# Reading an antibody interface with Ligilactobacillus thioredoxin

The target is thioredoxin from Ligilactobacillus, a member of a family of small proteins that reduce disulfide bonds.

Target sequence: MVKRLTDDNFKKETSNGFSLVAFIAPWCPPCKRQAPVIDELDSEVGKLITVGRLDTDENPETSKEFSIMTIPTMMLLKDGKKVKQLTGFHNKEELIGMVGKYMTSKKHLFRKEFSND

The binder is an antibody Fv, which starts as: VH: EVQLVESGGGLVQPGGSLRLSCAASGFTFSSEWMNWVRQAPGKGLEWVGEIELKSFGGTTHYAESVKGRFTISRDDSKNSLYLQMNSLKTEDTAVYYCARLNEEQDPSGKWTNGFDPWGQGTTVTVSS VL: DIVMTQTPLSLSVTPGQPASISCKSSQSLVNIFGQTHLNWVLQKPGQSPQRLIYEASNRASGVPDRFSGSGSGTDFTLKISRVEAEDVGVYYCMQLFEPRTFGQGTKLEIK

Here is the predicted structure of the unmutated complex.
């Protein structure tokens, strides 16, 4: 299930591993298009990463911390730090592609090269 | 045309229960944030609570005066919003409106909200 | 909860004269994008509420230009430049942060 992130729980919920966070608000029609895509993404990758959503009107501290300028914004974090963001509507394939790019690191490829040989 | 129609109001004794319905038409109900607002006789408007669209989490929020006694739900397949009222008090006597949280585009092209439409209301009387 | 305070609570106006209604919030209604989450709602006698002004100053569709809203932060004003008989009703300010709250209402009557 997509996690409801708030100013109170954001750090705890995103501090370890990868997290994909949707910054949204109820007044935002493209956010309404984005929301079901986030649910689909969670069903596919939610066991590998934290998938969450955050209402920018109700959670201004986190929104200010990450300098959110427009919504929807999809933000990928590693260990609580932003590594990439996409603004505007993005389909599931784009988001999975982004997540996959950053999760497949040269460290992982490097370890695999050494361990197999 | 966009419409909201409340039903289920009536006379109930204190401590009783009542379930209100709001039937929606003319828009994609499953894509909308929905609200209940009430108005006691001769008094002003009081927000009762809201329910998110399911893709935003489907969470409900309530005014402090009704928390723990009222439950908002929705059935998107029936285009219907519900208000279950339990442990009713005389101060819950009011006309109950449902309202859609609608998007508006301001002159600069930015999006914002307002309640539109409102239903016609259904009357709940809590009296012994 | 954000408390919304309207003044006056009742206003009696001669037709053709201006009217002014104040709304004050207990905290800023401006979000991180600079949007002001303040609406004005009108309830005419015997009718359901209807939208009037959104984002403090923008008239909803079909609202005459004699209605104007202004203000920012915590202090807001609704003005009617020339009151007409059809303007009779109760005017509410409301704020759109959760939990959403209304002012007490200002009843506008014709003298």
């Amino acid at each position: 299930m997509v996690k409801r992130l708030t100013d109170d729980n954001f750090k705890k919920e995103t501090s370890n591993g990868f997290s994909l966070v949707a910054f949204i608000a109820p007044w935002c029609p493209p956010c309404k298009r984005q929301a079901p895509v986030i649910d689909e993404l969670d069903s596919e990758v939610g066991k590998l990463i934290t998938v969450g959503r955050l209402d920018t009107d109700e959670n201004p501290e986190t929104s200010k911390e990450f300098s959110i300028m427009t919504i929807p914004t999809m933000m990928l974090l590693k260990d609580g730090k932003k590594v990439k963001q996409l603004t505007g509507f993005h389909n599931k394939e784009e988001l999975i592609g982004m997540v996959g790019k950053y999760m497949t690191s040269k460290k992982h490829l490097f370890r695999k090269e050494f361990s197999n040989d | 045309e966009v419409q909201l129609v409340e039903s289920g109001g009536g006379l109930v004794q204190p401590g009783g229960s009542l379930r209100l319905s709001c039937a929606a038409s003319g828009f994609t109900f499953s894509s909308e944030w929905m609200n209940w607002v009430r108005q006691a006789p001769g008094k002003g408007l009081e927000w009762v609570g809201e329910i998110e669209l399911k893709s935003f989490g489907g969470t409900t929020h309530y005014a402090e005066s009704v928390k723990g006694r009222f439950t908002i739900s929705r059935d998107d397949s029936k285009n219907s919003l519900y208000l279950q009222m339990n442990s009713l008090k005389t101060e819950d006597t009011a006309v109950y409106y449902c309202a859609r949280l609608n998007e508006e585009q301001d002159p600069s092209g930015k999006w914002t909200n307002g309640f539109d439409p409102w239903g016609q209301g259904t009357t709940v009387t809590v009296s012994s | 909860d954000i408390v919304m305070t309207q003044t006056p609570l009742s206003l009696s106006v001669t037709p053709g004269q201006p009217a002014s209604i104040s709304c004050k919030s207990s905290q800023s209604l401006v979000n991180i994008f600079g949007q002001t989450h303040l609406n004005w709602v009108l309830q005419k006698p015997g009718q359901s509420p209807q939208r009037l002004i959104y984002e403090a100053s923008n008239r909803a569709s079909g609202v005459p230009d004699r209605f104007s809203g202004s203000g920012s932060g915590t202090d807001f004003t609704l003005k009617i430049s020339r009151v007409e008989a059809e303007d009779v009703g109760v005017y509410y300010c409301m704020q759109l942060f959760e939990p959403r709250t209304f002012g007490q209402g200002t009843k506008l009557e014709i003298k």

The site includes an exposed loop bearing P26 and W27, the following helix with P29, K32 and A35, and a nonpolar stretch around I68, M69 and I71. Besides K32, its charged residues include basic R4 and R53 and acidic D57 and E58.

Binder residues carry H: for the heavy chain or L: for the light chain, and target residues have no prefix. Numbering runs sequentially along each chain, without an antibody scheme. All structures and changes in binding are computational predictions, unconfirmed by measurement. Each mutant is made from, and compared with, the best design so far, called the parent.

## H:E32L

Is H:E32L, in CDR-H1, worth making? Probably, yes. A gain in binding is predicted, and this mutant becomes the parent.

The glutamate forms a salt bridge with K32, whereas leucine only grazes it, so the contacts alone do not explain the gain. H:E103 also pairs with K32, and two acids near one lysine may be one too many.

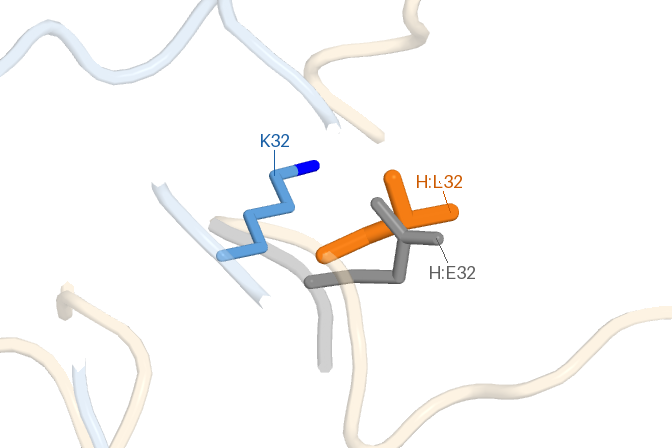
H:E32L beside K32, with the old side chain gray, the new one orange and the target blue. Here and below, any dashes link polar atoms that lie close in one sampled model; a bond that most other predictions lack is treated as absent in the text.

## H:E103N

Which binds more strongly, the CDR-H3 mutant H:E103N or the parent? The parent, by a wide predicted margin.

Asparagine hydrogen-bonds to K32 and the P26 backbone, but the salt bridge to K32 goes, as does the backbone hydrogen bond from H:S31. With leucine at H:32, the lysine has no acidic partner left, and neutral bonds apparently cannot compensate.

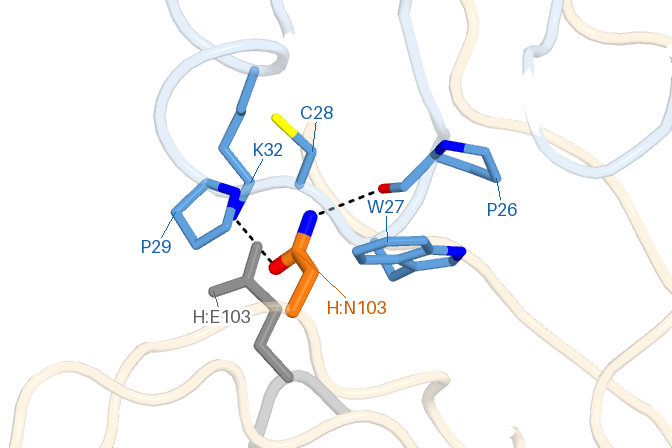
H:E103N with target P26, W27, P29 and K32.

## H:W111K and H:T112R

Would H:W111K with H:T112R bind less well than the parent? Yes, weaker binding is predicted.

In CDR-H3, the tryptophan lies against W27 and P29, while lysine reaches only W27. The arginine loses the threonine's faint touch on W27. Losing a broad ring surface is a plausible cost, though neither swap is tested alone.

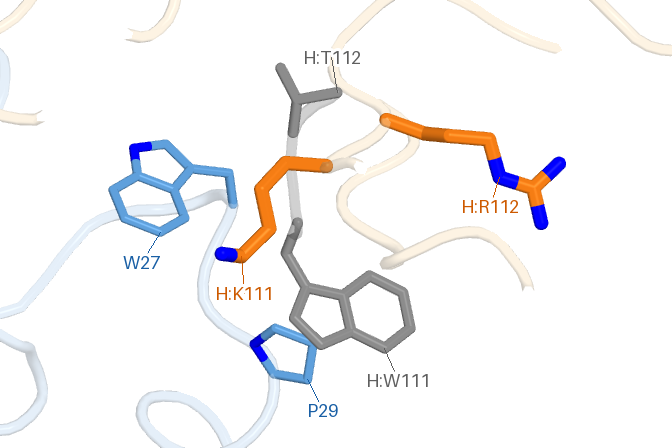
H:W111K and H:T112R with target W27 and P29.

## L:N31Y

True or false: with L:N31Y, the binder no longer binds as well as the parent? True; it is predicted to bind far less well.

This CDR-L1 asparagine hydrogen-bonds to D57. The mutant cannot be placed reliably on the target, so its contacts are unknown, but tyrosine may be too large for this polar spot.

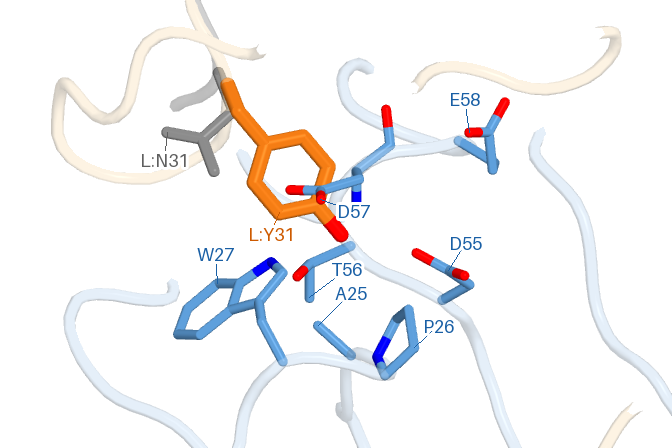
L:N31Y laid onto the parent's pose, near target W27, T56, D57 and E58.

## H:W33F

Does H:W33F bind more or less tightly than the parent? More tightly, by prediction, and the swap is carried forward.

Both CDR-H1 side chains rest against P26, and aromatic faces generally suit proline rings. The smaller ring may fit more easily, but the unchanged contact leaves the reason open.

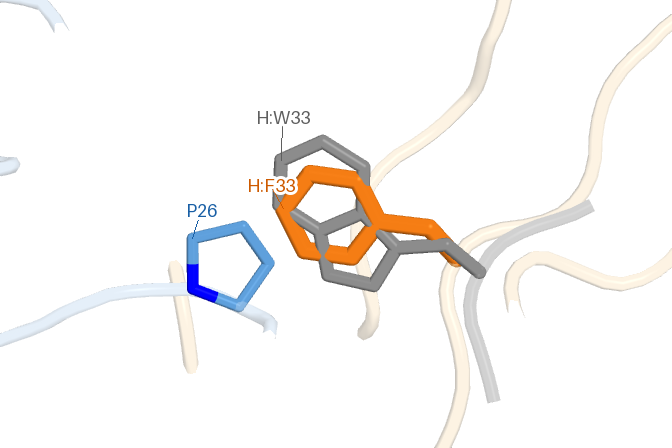
H:W33F with target P26.

## H:L101Y and H:E103N

Would one expect H:L101Y with H:E103N to bind less well than the parent? Yes, much weaker binding is expected.

In CDR-H3, tyrosine touches P26 as leucine does. Asparagine again replaces the remaining salt bridge to K32 with hydrogen bonds, and H:S31 loses its bond to that lysine. This could account for the fall, leaving the tyrosine's share unknown.

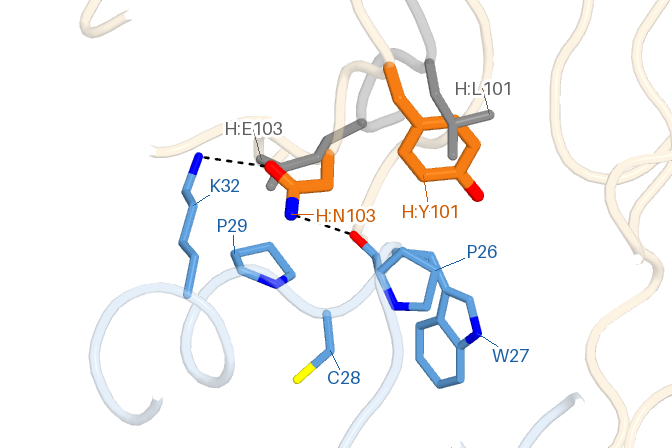
H:L101Y and H:E103N with target P26, W27, P29 and K32.

## H:E103N on the H:F33 parent

Is H:E103N alone worth making with H:F33 in place? Probably not; binding is predicted to fall steeply.

Asparagine bonds to K32 and the P26 backbone, but K32 loses its salt bridge and its contacts with H:S31 and H:L53. A large loss thus occurs even without the tyrosine at H:101.

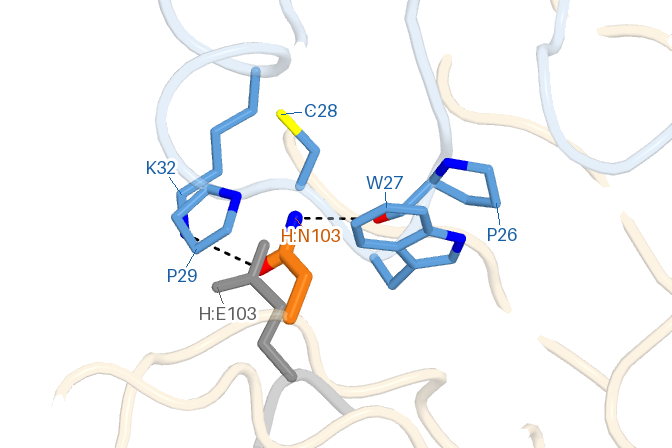
H:E103N among target P26, W27, C28, P29 and K32.

## L:I32F

Which binds more strongly, L:I32F or the parent? The parent is predicted to be far stronger.

The CDR-L1 isoleucine sits against P60 and K64 on a target helix. No dependable arrangement emerges for the mutant, so it is only an inference that a rigid ring is too bulky here.

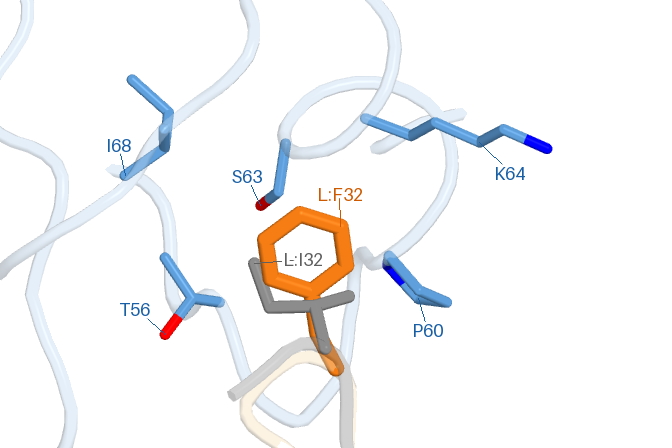
L:I32F with target P60, S63, K64 and I68.

## H:L32E and H:L101Y

Would H:L32E with H:L101Y bind less well than the parent? Yes, far less well in the prediction.

In the parent, H:L32 skims K32 and H:L101 touches P26, but the mutant's placement is uncertain. Restoring a second acid near K32 could hurt, as could crowding P26 with tyrosine, and the two effects cannot be separated.

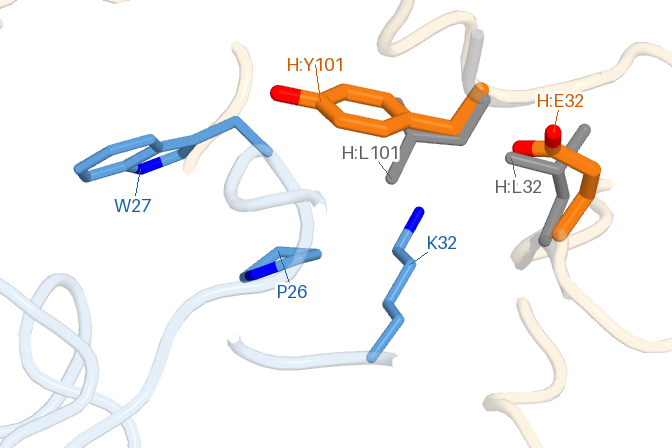
H:L32E and H:L101Y laid onto the parent's pose, with target P26, W27 and K32.

## H:L32E and H:E103N

True or false: with H:L32E and H:E103N, the binder falls short of the parent? False; it is predicted to bind better, and both swaps enter the new parent.

The salt bridge to K32 moves from H:103 to H:32, while asparagine hydrogen-bonds to the lysine and keeps the contact with P29. H:E103N alone does badly on the same parent, so its value depends on H:32. The pattern suggests that K32 is best served by one acid and a neutral polar partner.

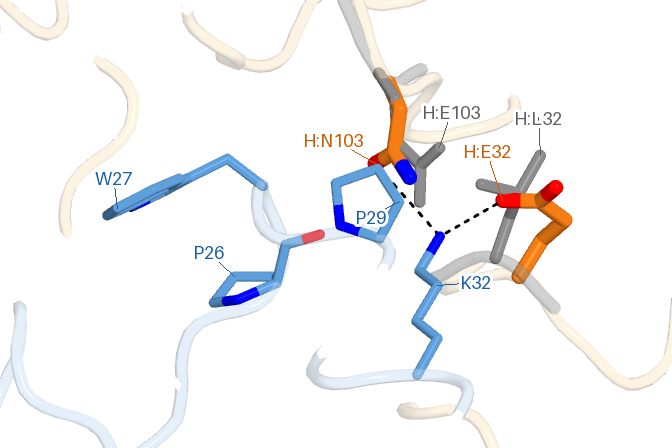
H:L32E and H:E103N with target P26, W27, P29 and K32.

## L:Q35L and L:F97V

Does L:Q35L with L:F97V bind more or less tightly than the parent? Much less tightly, as modelled.

Leucine in CDR-L1 keeps the glutamine's contact with W27. Valine in CDR-L3 loses the phenylalanine's contact with D57, and L:E98 lets go of E58. The shorter side chain may leave this loop unsupported, although the leucine could also contribute.

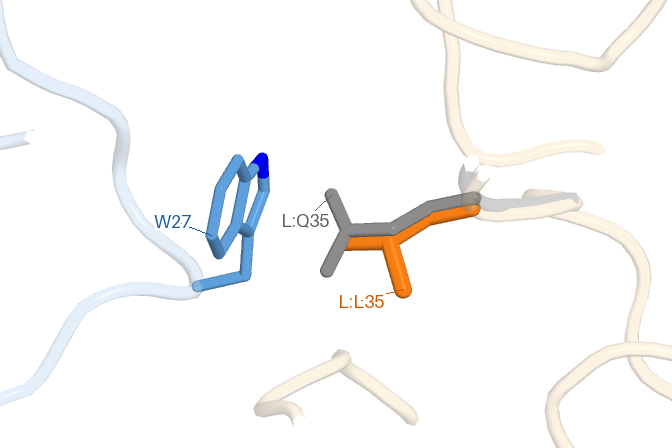
L:Q35L with target W27.

## H:F56R

Would one expect H:F56R to bind less well than the parent? Yes, weaker binding is expected.

This CDR-H2 phenylalanine nestles among I24, A25, P26, C31, K32 and A35. Arginine retains I24 and gains a salt bridge to D55 and a backbone hydrogen bond to R53, but brings positive charge near R4 and R53. Repulsion and lost nonpolar contact probably outweigh the new bonds.

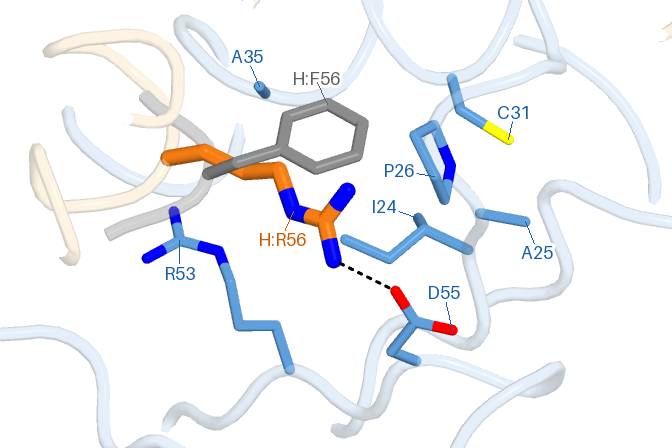
H:F56R with target I24, P26, A35, R53 and D55.

## L:Q35R

Is L:Q35R worth making? Probably not; a large drop in binding is predicted.

Both side chains touch W27, so that contact does not explain the drop. Elsewhere, H:N113 loses its hydrogen bond to the W27 backbone and L:N31 sits less snugly against D57, hinting that the long, charged arginine disturbs its surroundings.

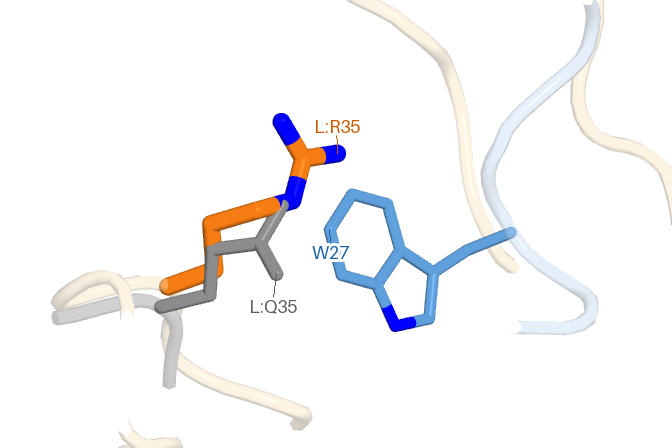
L:Q35R with target W27.

## H:S55V and H:N103E

Which binds more strongly, H:S55V with H:N103E or the parent? The parent, and the computed gap is large.

Valine in CDR-H2 keeps the serine's backbone bond to R53 and its contact with A35, but loses P36. Neighboring H:F56 loses A25 and P26, and the glutamate gives K32 a second acid. Either the branched side chain or the extra charge could be responsible.

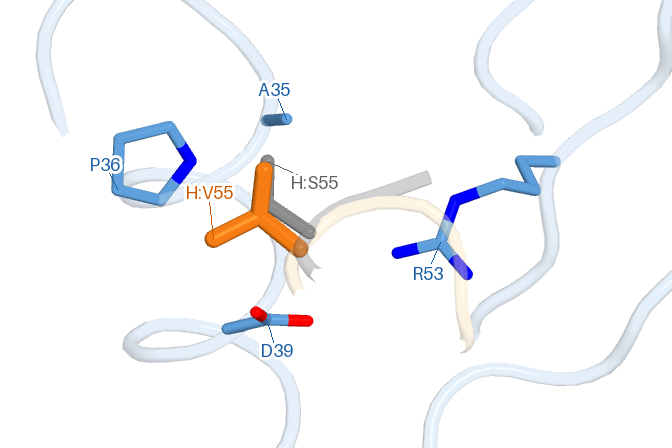
H:S55V with target A35, P36, D39 and R53.

## H:E52D

Would H:E52D bind less well than the parent? Yes, it is predicted to bind much less well.

The CDR-H2 glutamate forms a salt bridge with R4. Aspartate has the same charge but is one methylene shorter and makes no lasting target contact, so reach seems to matter. H:W111 and H:N113 also lose interactions with W27.

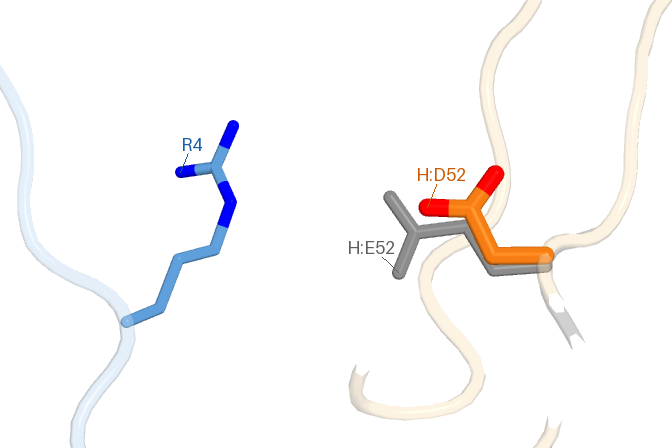
H:E52D with target R4.

## H:N103E and L:E98P

True or false: with H:N103E and L:E98P, the binder no longer matches the parent? True; predicted binding is weaker.

Proline in CDR-L3 removes a negative charge near E58, but also loses the backbone hydrogen bond to it. The glutamate at H:103 again doubles the acids around K32. These costs may exceed any relief from repulsion, though neither swap is isolated.

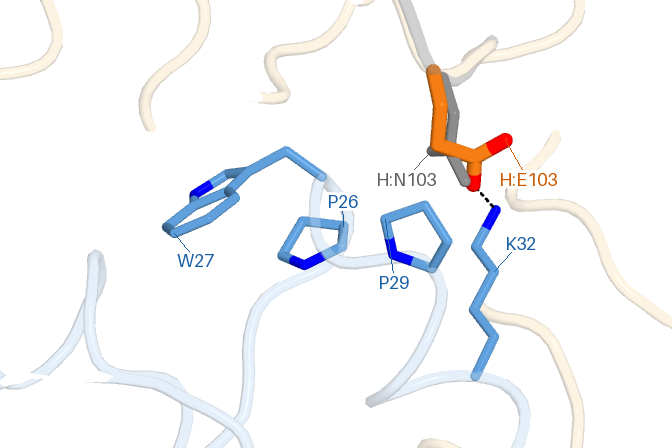
H:N103E with target P26, W27, P29 and K32.

## H:S55V and L:H37Y

Does H:S55V with L:H37Y bind more or less tightly than the parent? Far less tightly, according to the prediction.

In the parent, the serine meets A35, P36 and R53, and the CDR-L1 histidine hydrogen-bonds to D57. The mutant has no trustworthy modelled placement. Both swaps add bulk, and either might spoil the fit.

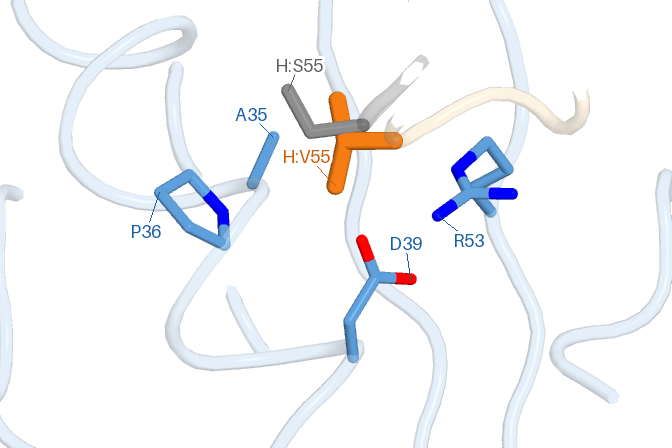
H:S55V laid onto the parent's pose, with target A35, P36, D39 and R53.

## The best design and what the target wants

The best design comes from the H:L32E and H:E103N mutant. Because H:32 returns to glutamate, it differs from the start only by H:W33F and H:E103N. It is predicted to bind far better than the start, and its interface is modelled with confidence.

Final sequence: VH: EVQLVESGGGLVQPGGSLRLSCAASGFTFSSEFMNWVRQAPGKGLEWVGEIELKSFGGTTHYAESVKGRFTISRDDSKNSLYLQMNSLKTEDTAVYYCARLNNEQDPSGKWTNGFDPWGQGTTVTVSS VL: DIVMTQTPLSLSVTPGQPASISCKSSQSLVNIFGQTHLNWVLQKPGQSPQRLIYEASNRASGVPDRFSGSGSGTDFTLKISRVEAEDVGVYYCMQLFEPRTFGQGTKLEIK

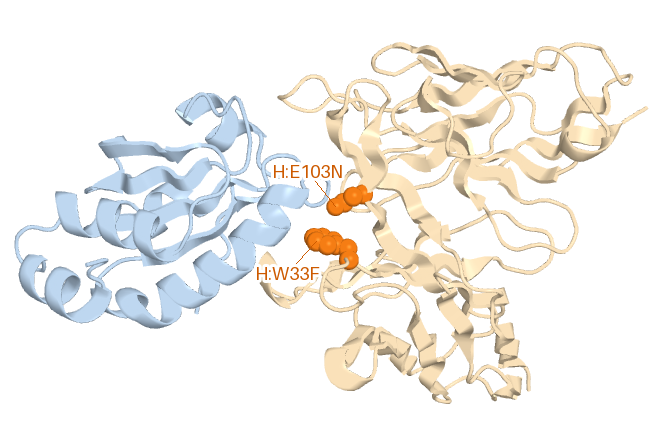
The final complex, with the target pale blue, the binder pale orange and the side chains changed by H:W33F and H:E103N as orange spheres.

The predictions favor a single acid beside K32, best supplied by H:E32 with neutral H:N103, and a glutamate at H:52 long enough to reach R4. They favor aromatic rings over the nonpolar surface: H:F33 on P26, H:F56 among I24, C31 and A35, and probably H:W111 on W27 and P29. L:F33 covers W27, I68, M69 and I71, though it is never varied.

Around D57, the favored set is polar L:N31 and L:H37 with aromatic L:F97, while compact L:I32 and H:S55 meet the helices. The evidence for L:H37, L:F97, H:S55 and H:W111 comes only from paired swaps. The predictions argue against giving K32 two acids or none, shortening H:E52, placing arginine at H:56 or L:35, and putting aromatic bulk at L:31 or L:32.